# Nanobody variants against LAMTOR5 from Mucorales

The target is late endosomal/lysosomal adaptor and MAPK and MTOR activator 5 (LAMTOR5) from Mucorales. The site spans its N-terminal helix, the neighboring strands and nearby loops.

Target sequence: METELNTTLDNIAGKDGVKGVLIADTAGLCLGSRGIASPESAPFITSVASASRSLQQEPSETDPTITIDYGNSKVIIRNHTGFALAVYF

Starting nanobody: QVQLVESGGGLVQPGGSLRLSCAASGFTFAFYSMTWVRQAPGKGPEWIADILDDGTIYRDDSTKGRFTISRDNAKNTLYLQMTSLKPEDTALYYCTADFLSLPGGFFNADYRGPGTQVTVSS

Structure prediction before any mutation:
């Protein structure tokens, strides 16, 4: 798990255009981060991921992907079982 | 340390069925989009289907009614169920893993397996 997580963080952080990456658990704890992603953002990432599920119209739908576009930058947040993944561009 | 290992290939008669598996290790499988690709002798690679980390599926029209992609994140395994196989389906079948196709993220796969041979012949 930990070694695999670090391998994955390094891979994502190395992709073209990625400025940062953060993985948060459901309690808002940062499980790992790279680049410009601040570990202190983990509770906010978890909160956005959780709130997005409350907007679902069908309970059985796939969890949403959230894109926050600031124009010159953006953050993409994805839900996974037990985690939220944030990627900064 | 990262591995993708395909299995389930072999010799099958026309009209037959096979289920391919791609076992992943060394990375967080659930975060990755997975793809099946095939390559027949003397031809370039041919995309078959993607299954994204959220379960969304994109499939090539030519095999859409016969091939079904699926994944099991608890087992770190990707599947391709093939039915109504034809001699034209003879190829090396391999899986790839790529981190989600974010803006421009369409190019080289992060990881690729060695493939499993499928031969459809009488």
């Amino acid at each position: 798990m930990e070694t695999e997580l670090n391998t994955t963080l390094d891979n994502i952080a190395g992709k073209d255009g990625v400025k940062g990456v953060l993985i948060a658990d459901t309690a808002g704890l940062c499980l790992g981060s790279r680049g410009i992603a601040s570990p202190e953002s983990a509770p906010f990432i978890t909160s956005v991921a959780s709130a997005s599920r409350s907007l679902q119209q069908e309970p059985s739908e796939t969890d949403p992907t959230i894109t926050i576009d600031y124009g010159n930058s953006k953050v993409i947040i994805r839900n996974h079982t037990g985690f939220a993944l944030a990627v900064y561009f | 340390q990262v591995q993708l290992v395909e299995s389930g290939g072999g010799l099958v008669q026309p009209g037959g069925s096979l289920r391919l598996s791609c076992a992943a290790s060394g990375f967080t499988f659930a975060f990755y989009s997975m793809t099946w690709v095939r390559q027949a002798p003397g031809k370039g690679p041919e995309w078959i289907a993607d299954i994204l980390d959220d379960g969304t599926i994109y499939r090539d029209d030519s095999t859409k009614g016969r091939f079904t992609i699926s994944r099991d994140n608890a087992k770190n395994t990707l599947y391709l169920q093939m039915t109504s196989l034809k001699p034209e389906d003879t190829a090396l079948y391999y899986c790839t893993a790529d981190f989600l196709s974010l803006p421009g993220g369409f190019f080289n796969a992060d990881y690729r397996g060695p493939g499993t041979q499928v031969t459809v012949s009488s």

On the target, the helix presents E4, L5, T7, T8, N11 and I12, the strands I23, R78, H80, F83, L85 and V87, and the loops K15 and T62. Both chains are numbered sequentially, without an antibody scheme. All structures and binding outcomes here are computed, not measured.

## 1. F31N+D110Y

Predicted affinity decreases relative to the starting design, which remains the current lead. Originally, F31 in CDR1 lies against target T8, I23, H80 and L85, while D110 in CDR3 hydrogen-bonds to target N11 and pairs with K15. The variant cannot be placed reliably, and the two effects cannot be separated.

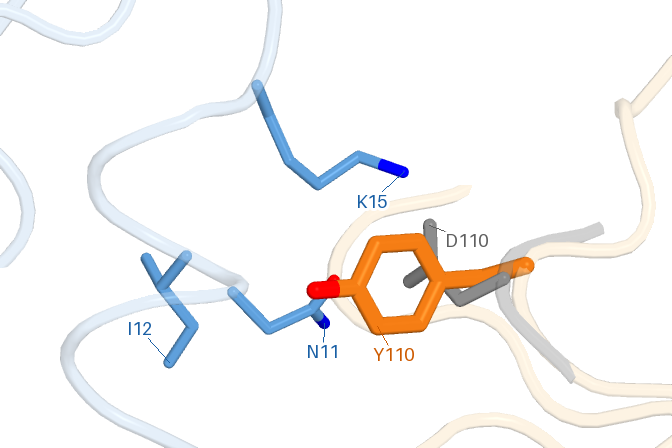
D110Y overlaid on the earlier pose, with the old side chain gray, the new one orange and target N11, I12 and K15 blue. Throughout, dashed lines are the polar contacts of just the one model drawn; some don't hold up in repeat predictions, and the text doesn't count them.

## 2. F31K

The calculation disfavors F31K. No dependable binding geometry emerges, but a charge is probably unwelcome where the ring meets target I23 and L85.

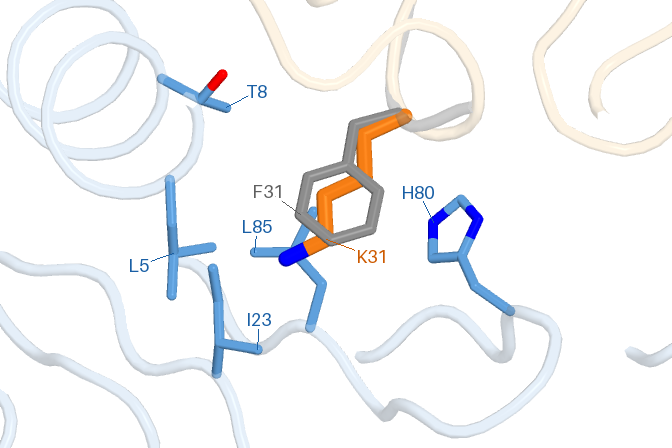
F31K overlaid on the earlier pose, with target L5, T8, I23, H80 and L85.

## 3. Y32S

With Y32S, the nanobody is less likely to bind, by the model. The CDR1 tyrosine rests on target T8 and hydrogen-bonds to N11. Serine is presumably too short to do either, though the variant's placement is uncertain.

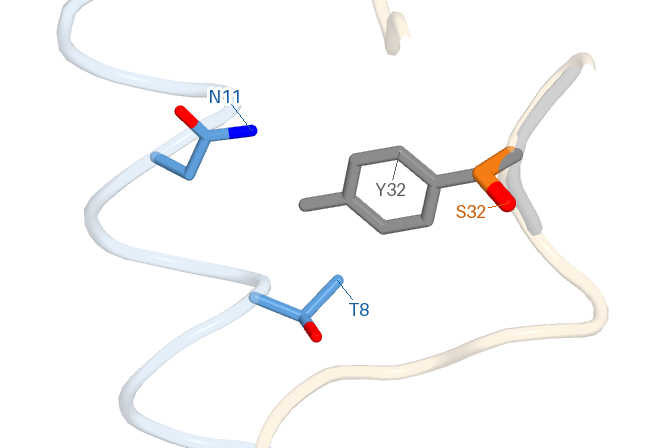
Y32S overlaid on the earlier pose, with target T8 and N11.

## 4. T28I

Predicted affinity increases sharply, and T28I becomes the current lead. This CDR1 residue gives up its side-chain hydrogen bond to target T8, keeps the backbone bond and packing there, and now reaches target L5. Binder Y32 also settles against target N11. Covering a nonpolar patch of the helix seems worth more than the hydroxyl's bond.

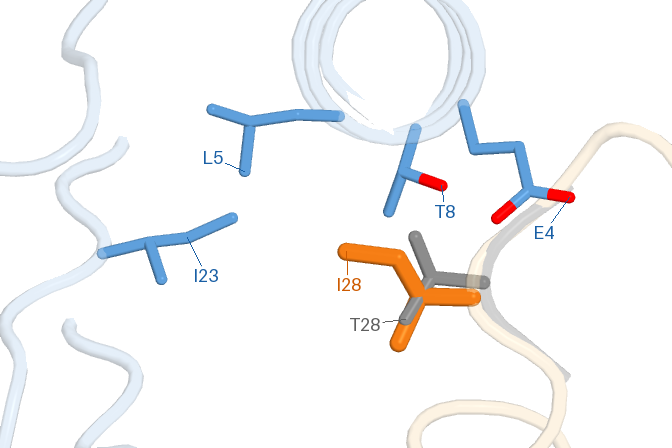
T28I beside target E4, L5, T8 and I23.

## 5. D98W+D110H

This pair is strongly disfavored by the calculation. In the current lead, both CDR3 aspartates form salt bridges with target K15. Lost charge or added bulk could be responsible, but the variant has no trustworthy pose to inspect.

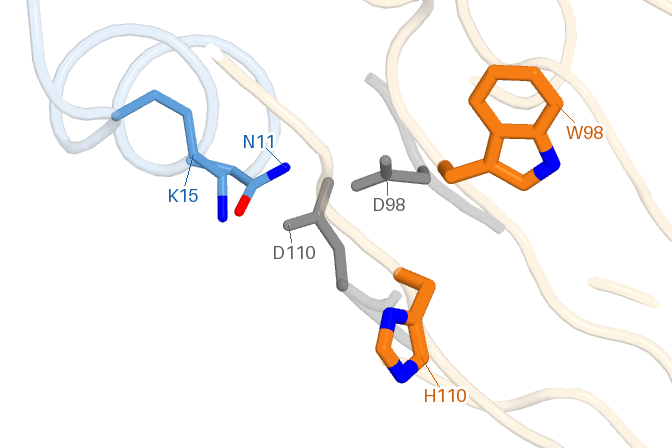
D98W+D110H with target N11 and K15.

## 6. D53Q

Predicted affinity decreases with D53Q. The CDR2 aspartate forms a salt bridge with target R78 and leans on H80, whereas glutamine only grazes R78. The longer, neutral side chain may fit poorly here, so the lost bridge need not be the cause.

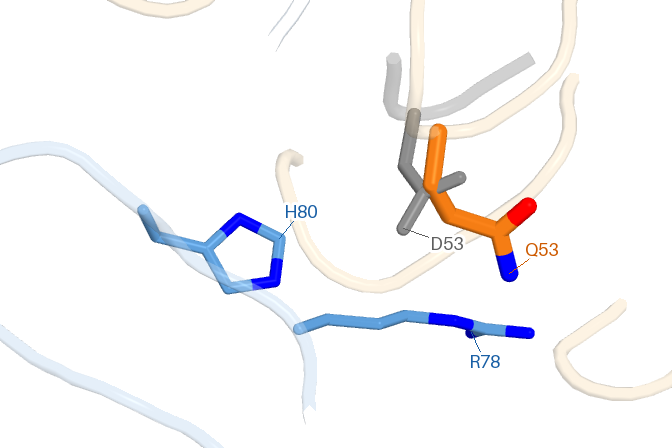
D53Q near target R78 and H80.

## 7. D110Y

On its own, D110Y makes binding much less likely, by the model. Tyrosine lies against target N11 and K15 and hydrogen-bonds to the N11 backbone, while binder Y111 gains contact with target N11 and binder D53 with target R78. Apparently none of this repays the lost salt bridge to K15.

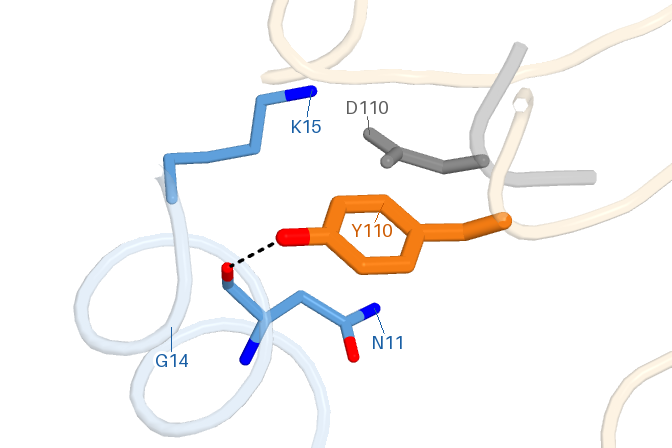
D110Y with target N11, G14 and K15.

## 8. F27V+Y111S

Predicted affinity decreases steeply. Binder position 27 in CDR1 only skims the target helix with either side chain, and position 111 in CDR3 loses faint contacts with target T7 and N11. Binder D53 gains a hydrogen bond to target H80, but binder Y32 loses its packing against target T8 and N11. The damage may therefore be indirect, through loop shape.

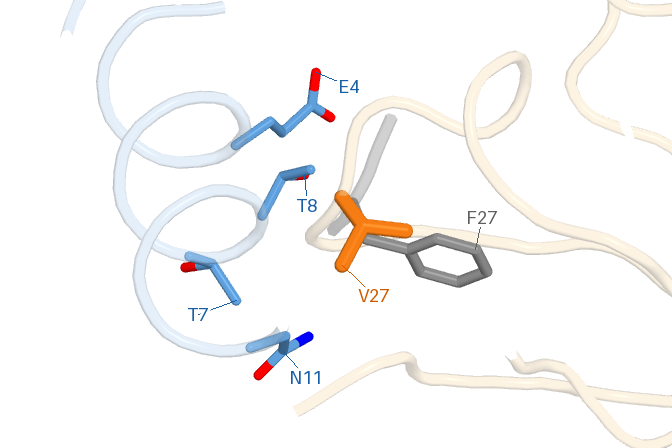
F27V beside target E4, T7, T8 and N11.

## 9. F31I

F31I is favored by the calculation and joins T28I in the current lead. Isoleucine keeps the ring's contacts with target H80, F83 and L85 while releasing T8 and I23. Binder I28 now reaches target F83, and binder Y32 comes off target T8. A compact hydrophobe may let CDR1 seat better against the strands.

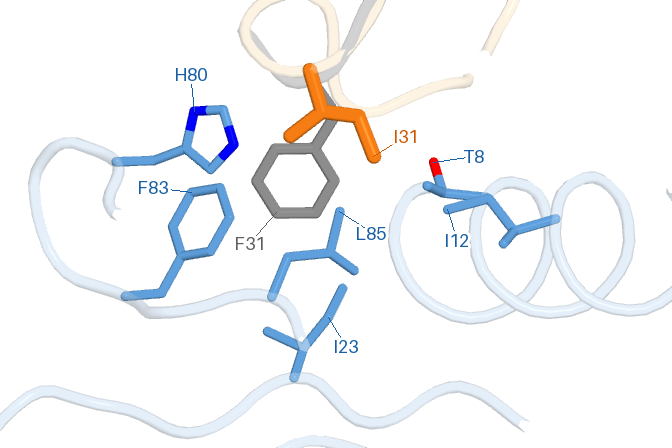
F31I among target T8, I12, I23, H80, F83 and L85.

## 10. D54Q

Predicted affinity is essentially unchanged, and D54Q is not kept. In the current lead this CDR2 aspartate only brushes target T62 and R78. Glutamine adds equally faint contacts with target D63 and T65, suggesting a peripheral position.

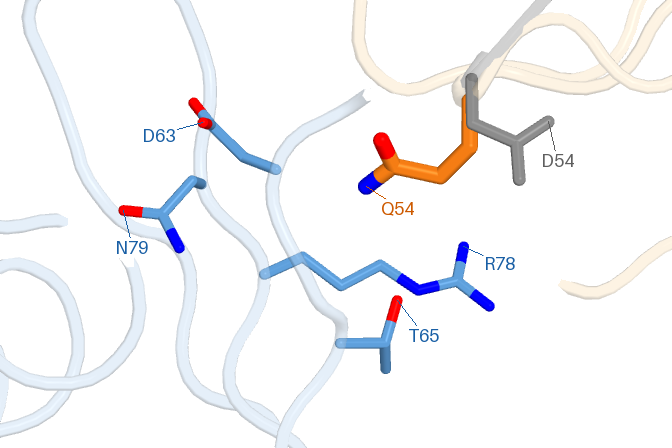
D54Q near target D63, T65, R78 and N79.

## 11. D53G

The calculation is indifferent to D53G, so aspartate stays. Glycine loses the salt bridge to target R78 and the contact with H80, but the backbone of binder I31 now hydrogen-bonds to R78, and binder Y32 returns to target T8. The bridge looks dispensable, perhaps because glycine allows an adjustment that glutamine does not.

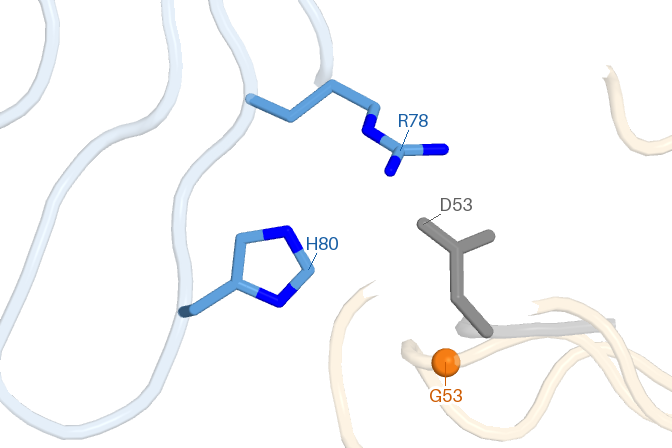
D53G with target R78 and H80.

## 12. F99L

F99L is about as likely to bind as the current lead, by the model, and is not carried forward. In CDR3, leucine retains target I12 and K15 but falls short of L85 and V87, and binder D98 loses its bridge to K15. Nonpolar contact around I12 may be enough.

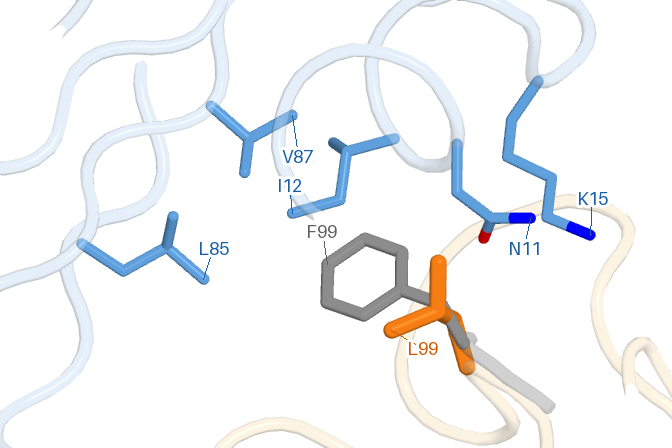
F99L among target N11, I12, K15, L85 and V87.

## 13. A30Y+I31L

The calculation strongly disfavors this CDR1 pair. Where alanine hardly reaches target H80, tyrosine meets H80 and F83 and hydrogen-bonds to the T81 backbone. However, binder position 31 loses target L85, binder I28 trades target F83 for E4, and binder D53 comes off target H80. Either mutation could be unseating the loop.

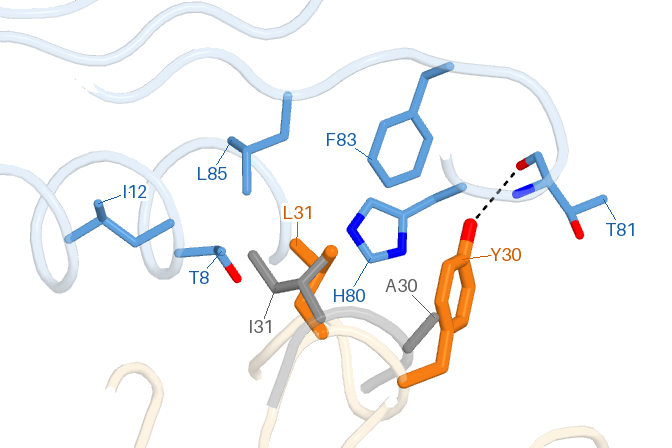
A30Y+I31L with target T8, I12, H80, T81, F83 and L85.

## 14. D110Q

With D110Q, predicted affinity decreases. Glutamine contacts and hydrogen-bonds to target N11 but cannot form the salt bridge with K15. Together with the tyrosine result, this suggests that the negative charge matters here.

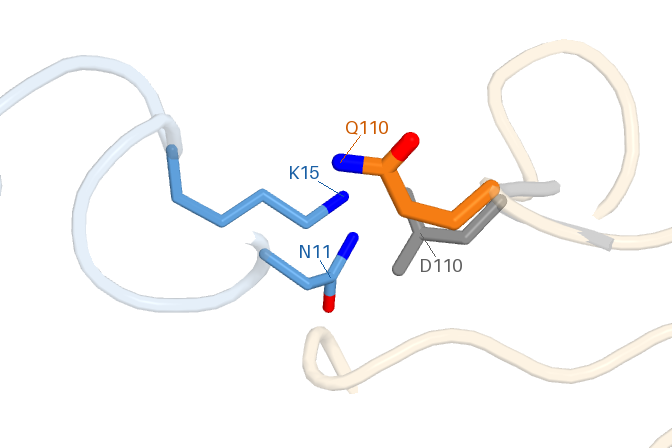
D110Q beside target N11 and K15.

## 15. F99E

By the model, F99E is far less likely to bind. Glutamate keeps contact with target I12 and K15, even forming a salt bridge with the lysine, but loses L85 and V87. Leucine loses those too without penalty, so the likelier cost is burying a carboxylate in nonpolar surroundings.

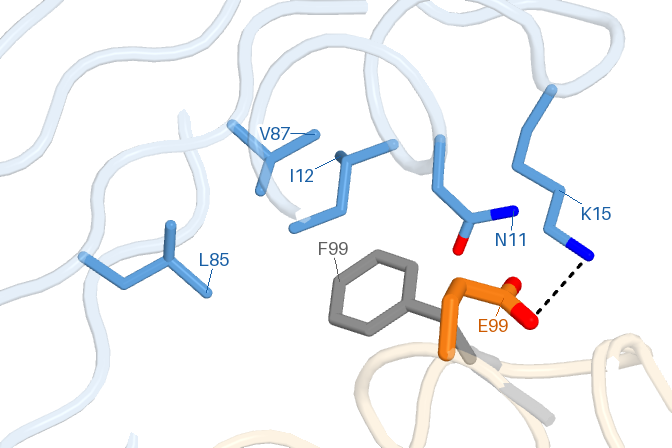
F99E among target N11, I12, K15, L85 and V87.

## 16. A30M

Predicted affinity holds steady, and alanine is retained. Methionine exchanges a glancing contact with target H80 for packing against F83, and binder D110 closes on target N11. The extra contact appears to add little.

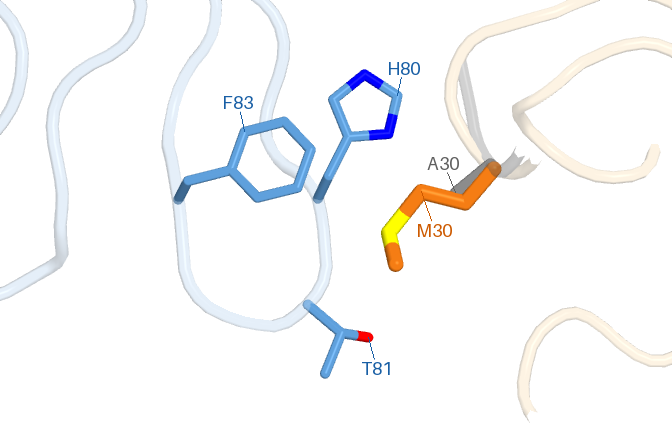
A30M near target H80, T81 and F83.

## 17. Y32L+F99Y

This pair brings a large decrease in predicted affinity. Leucine cannot make the hydrogen bond from binder Y32 to target N11, and tyrosine adds a hydroxyl to the ring facing target I12, L85 and V87. Either could hurt, but no reliable pose is available to check.

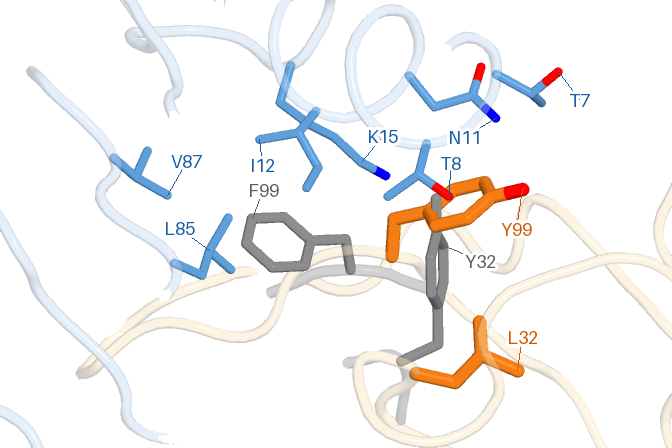
Y32L+F99Y with target T7, T8, N11, I12, K15, L85 and V87.

## 18. A30E+I31F

The variant is disfavored by the calculation. Glutamate lies against target H80 and hydrogen-bonds to the T81 backbone, and the restored phenylalanine regains target T8 and I23. These added contacts do not explain the decline, which agrees with the earlier preference for isoleucine, although A30E may contribute.

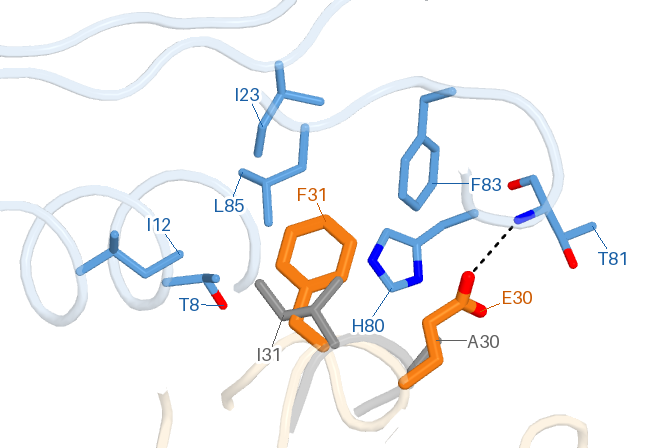
A30E+I31F with target T8, I12, I23, H80, T81, F83 and L85.

## 19. L100G+F107E

Predicted affinity increases, and both CDR3 mutations enter the current lead. Glycine removes the leucine's contact with target F89, while binder position 107 has no lasting target contact before or after. The contacts do not account for the gain, and neither mutation can be credited alone.

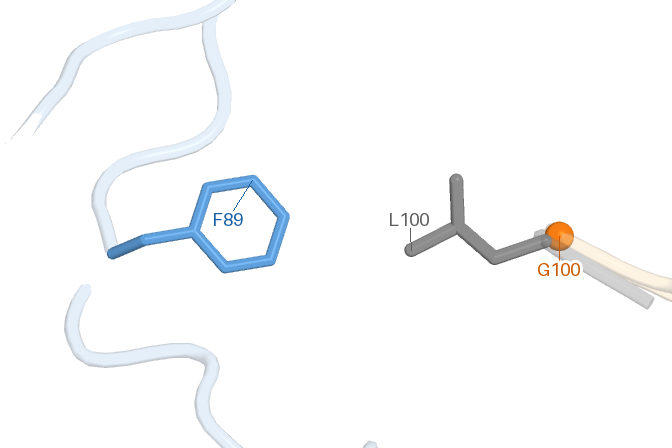
L100G beside target F89.

## What this target wants from a binder

The best design overall carries T28I+F31I+L100G+F107E. Its predicted affinity is far above that of the start, and its interface is modelled with confidence.

Final nanobody: QVQLVESGGGLVQPGGSLRLSCAASGFIFAIYSMTWVRQAPGKGPEWIADILDDGTIYRDDSTKGRFTISRDNAKNTLYLQMTSLKPEDTALYYCTADFGSLPGGFENADYRGPGTQVTVSS

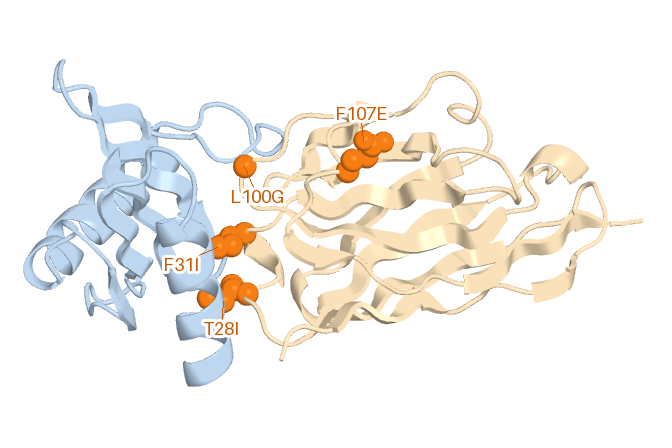
The final complex, with the target pale blue, the binder pale orange and side chains that differ from the start as orange spheres.

In CDR1, the predictions favor compact, branched hydrophobes: I28 against target L5, T8 and F83, and I31 against target H80, F83 and L85. They also favor keeping binder Y32, which hydrogen-bonds to target N11. In CDR3, they favor phenylalanine or leucine at 99 beside target I12, and aspartate at 110 paired with target K15. G100 and E107 are favored together, for reasons that remain unclear.

Binder D98 also pairs with target K15, and binder D53 and D54 with target R78, but these bridges seem individually less critical. The calculations argue against giving the binder lysine at 31, serine at 32, glutamine at 53, glutamate at 99 or the neutral replacements tried at 110. They also caution against changing F27 and Y111 together, however slight their target contacts, and show no benefit from extra bulk at position 30.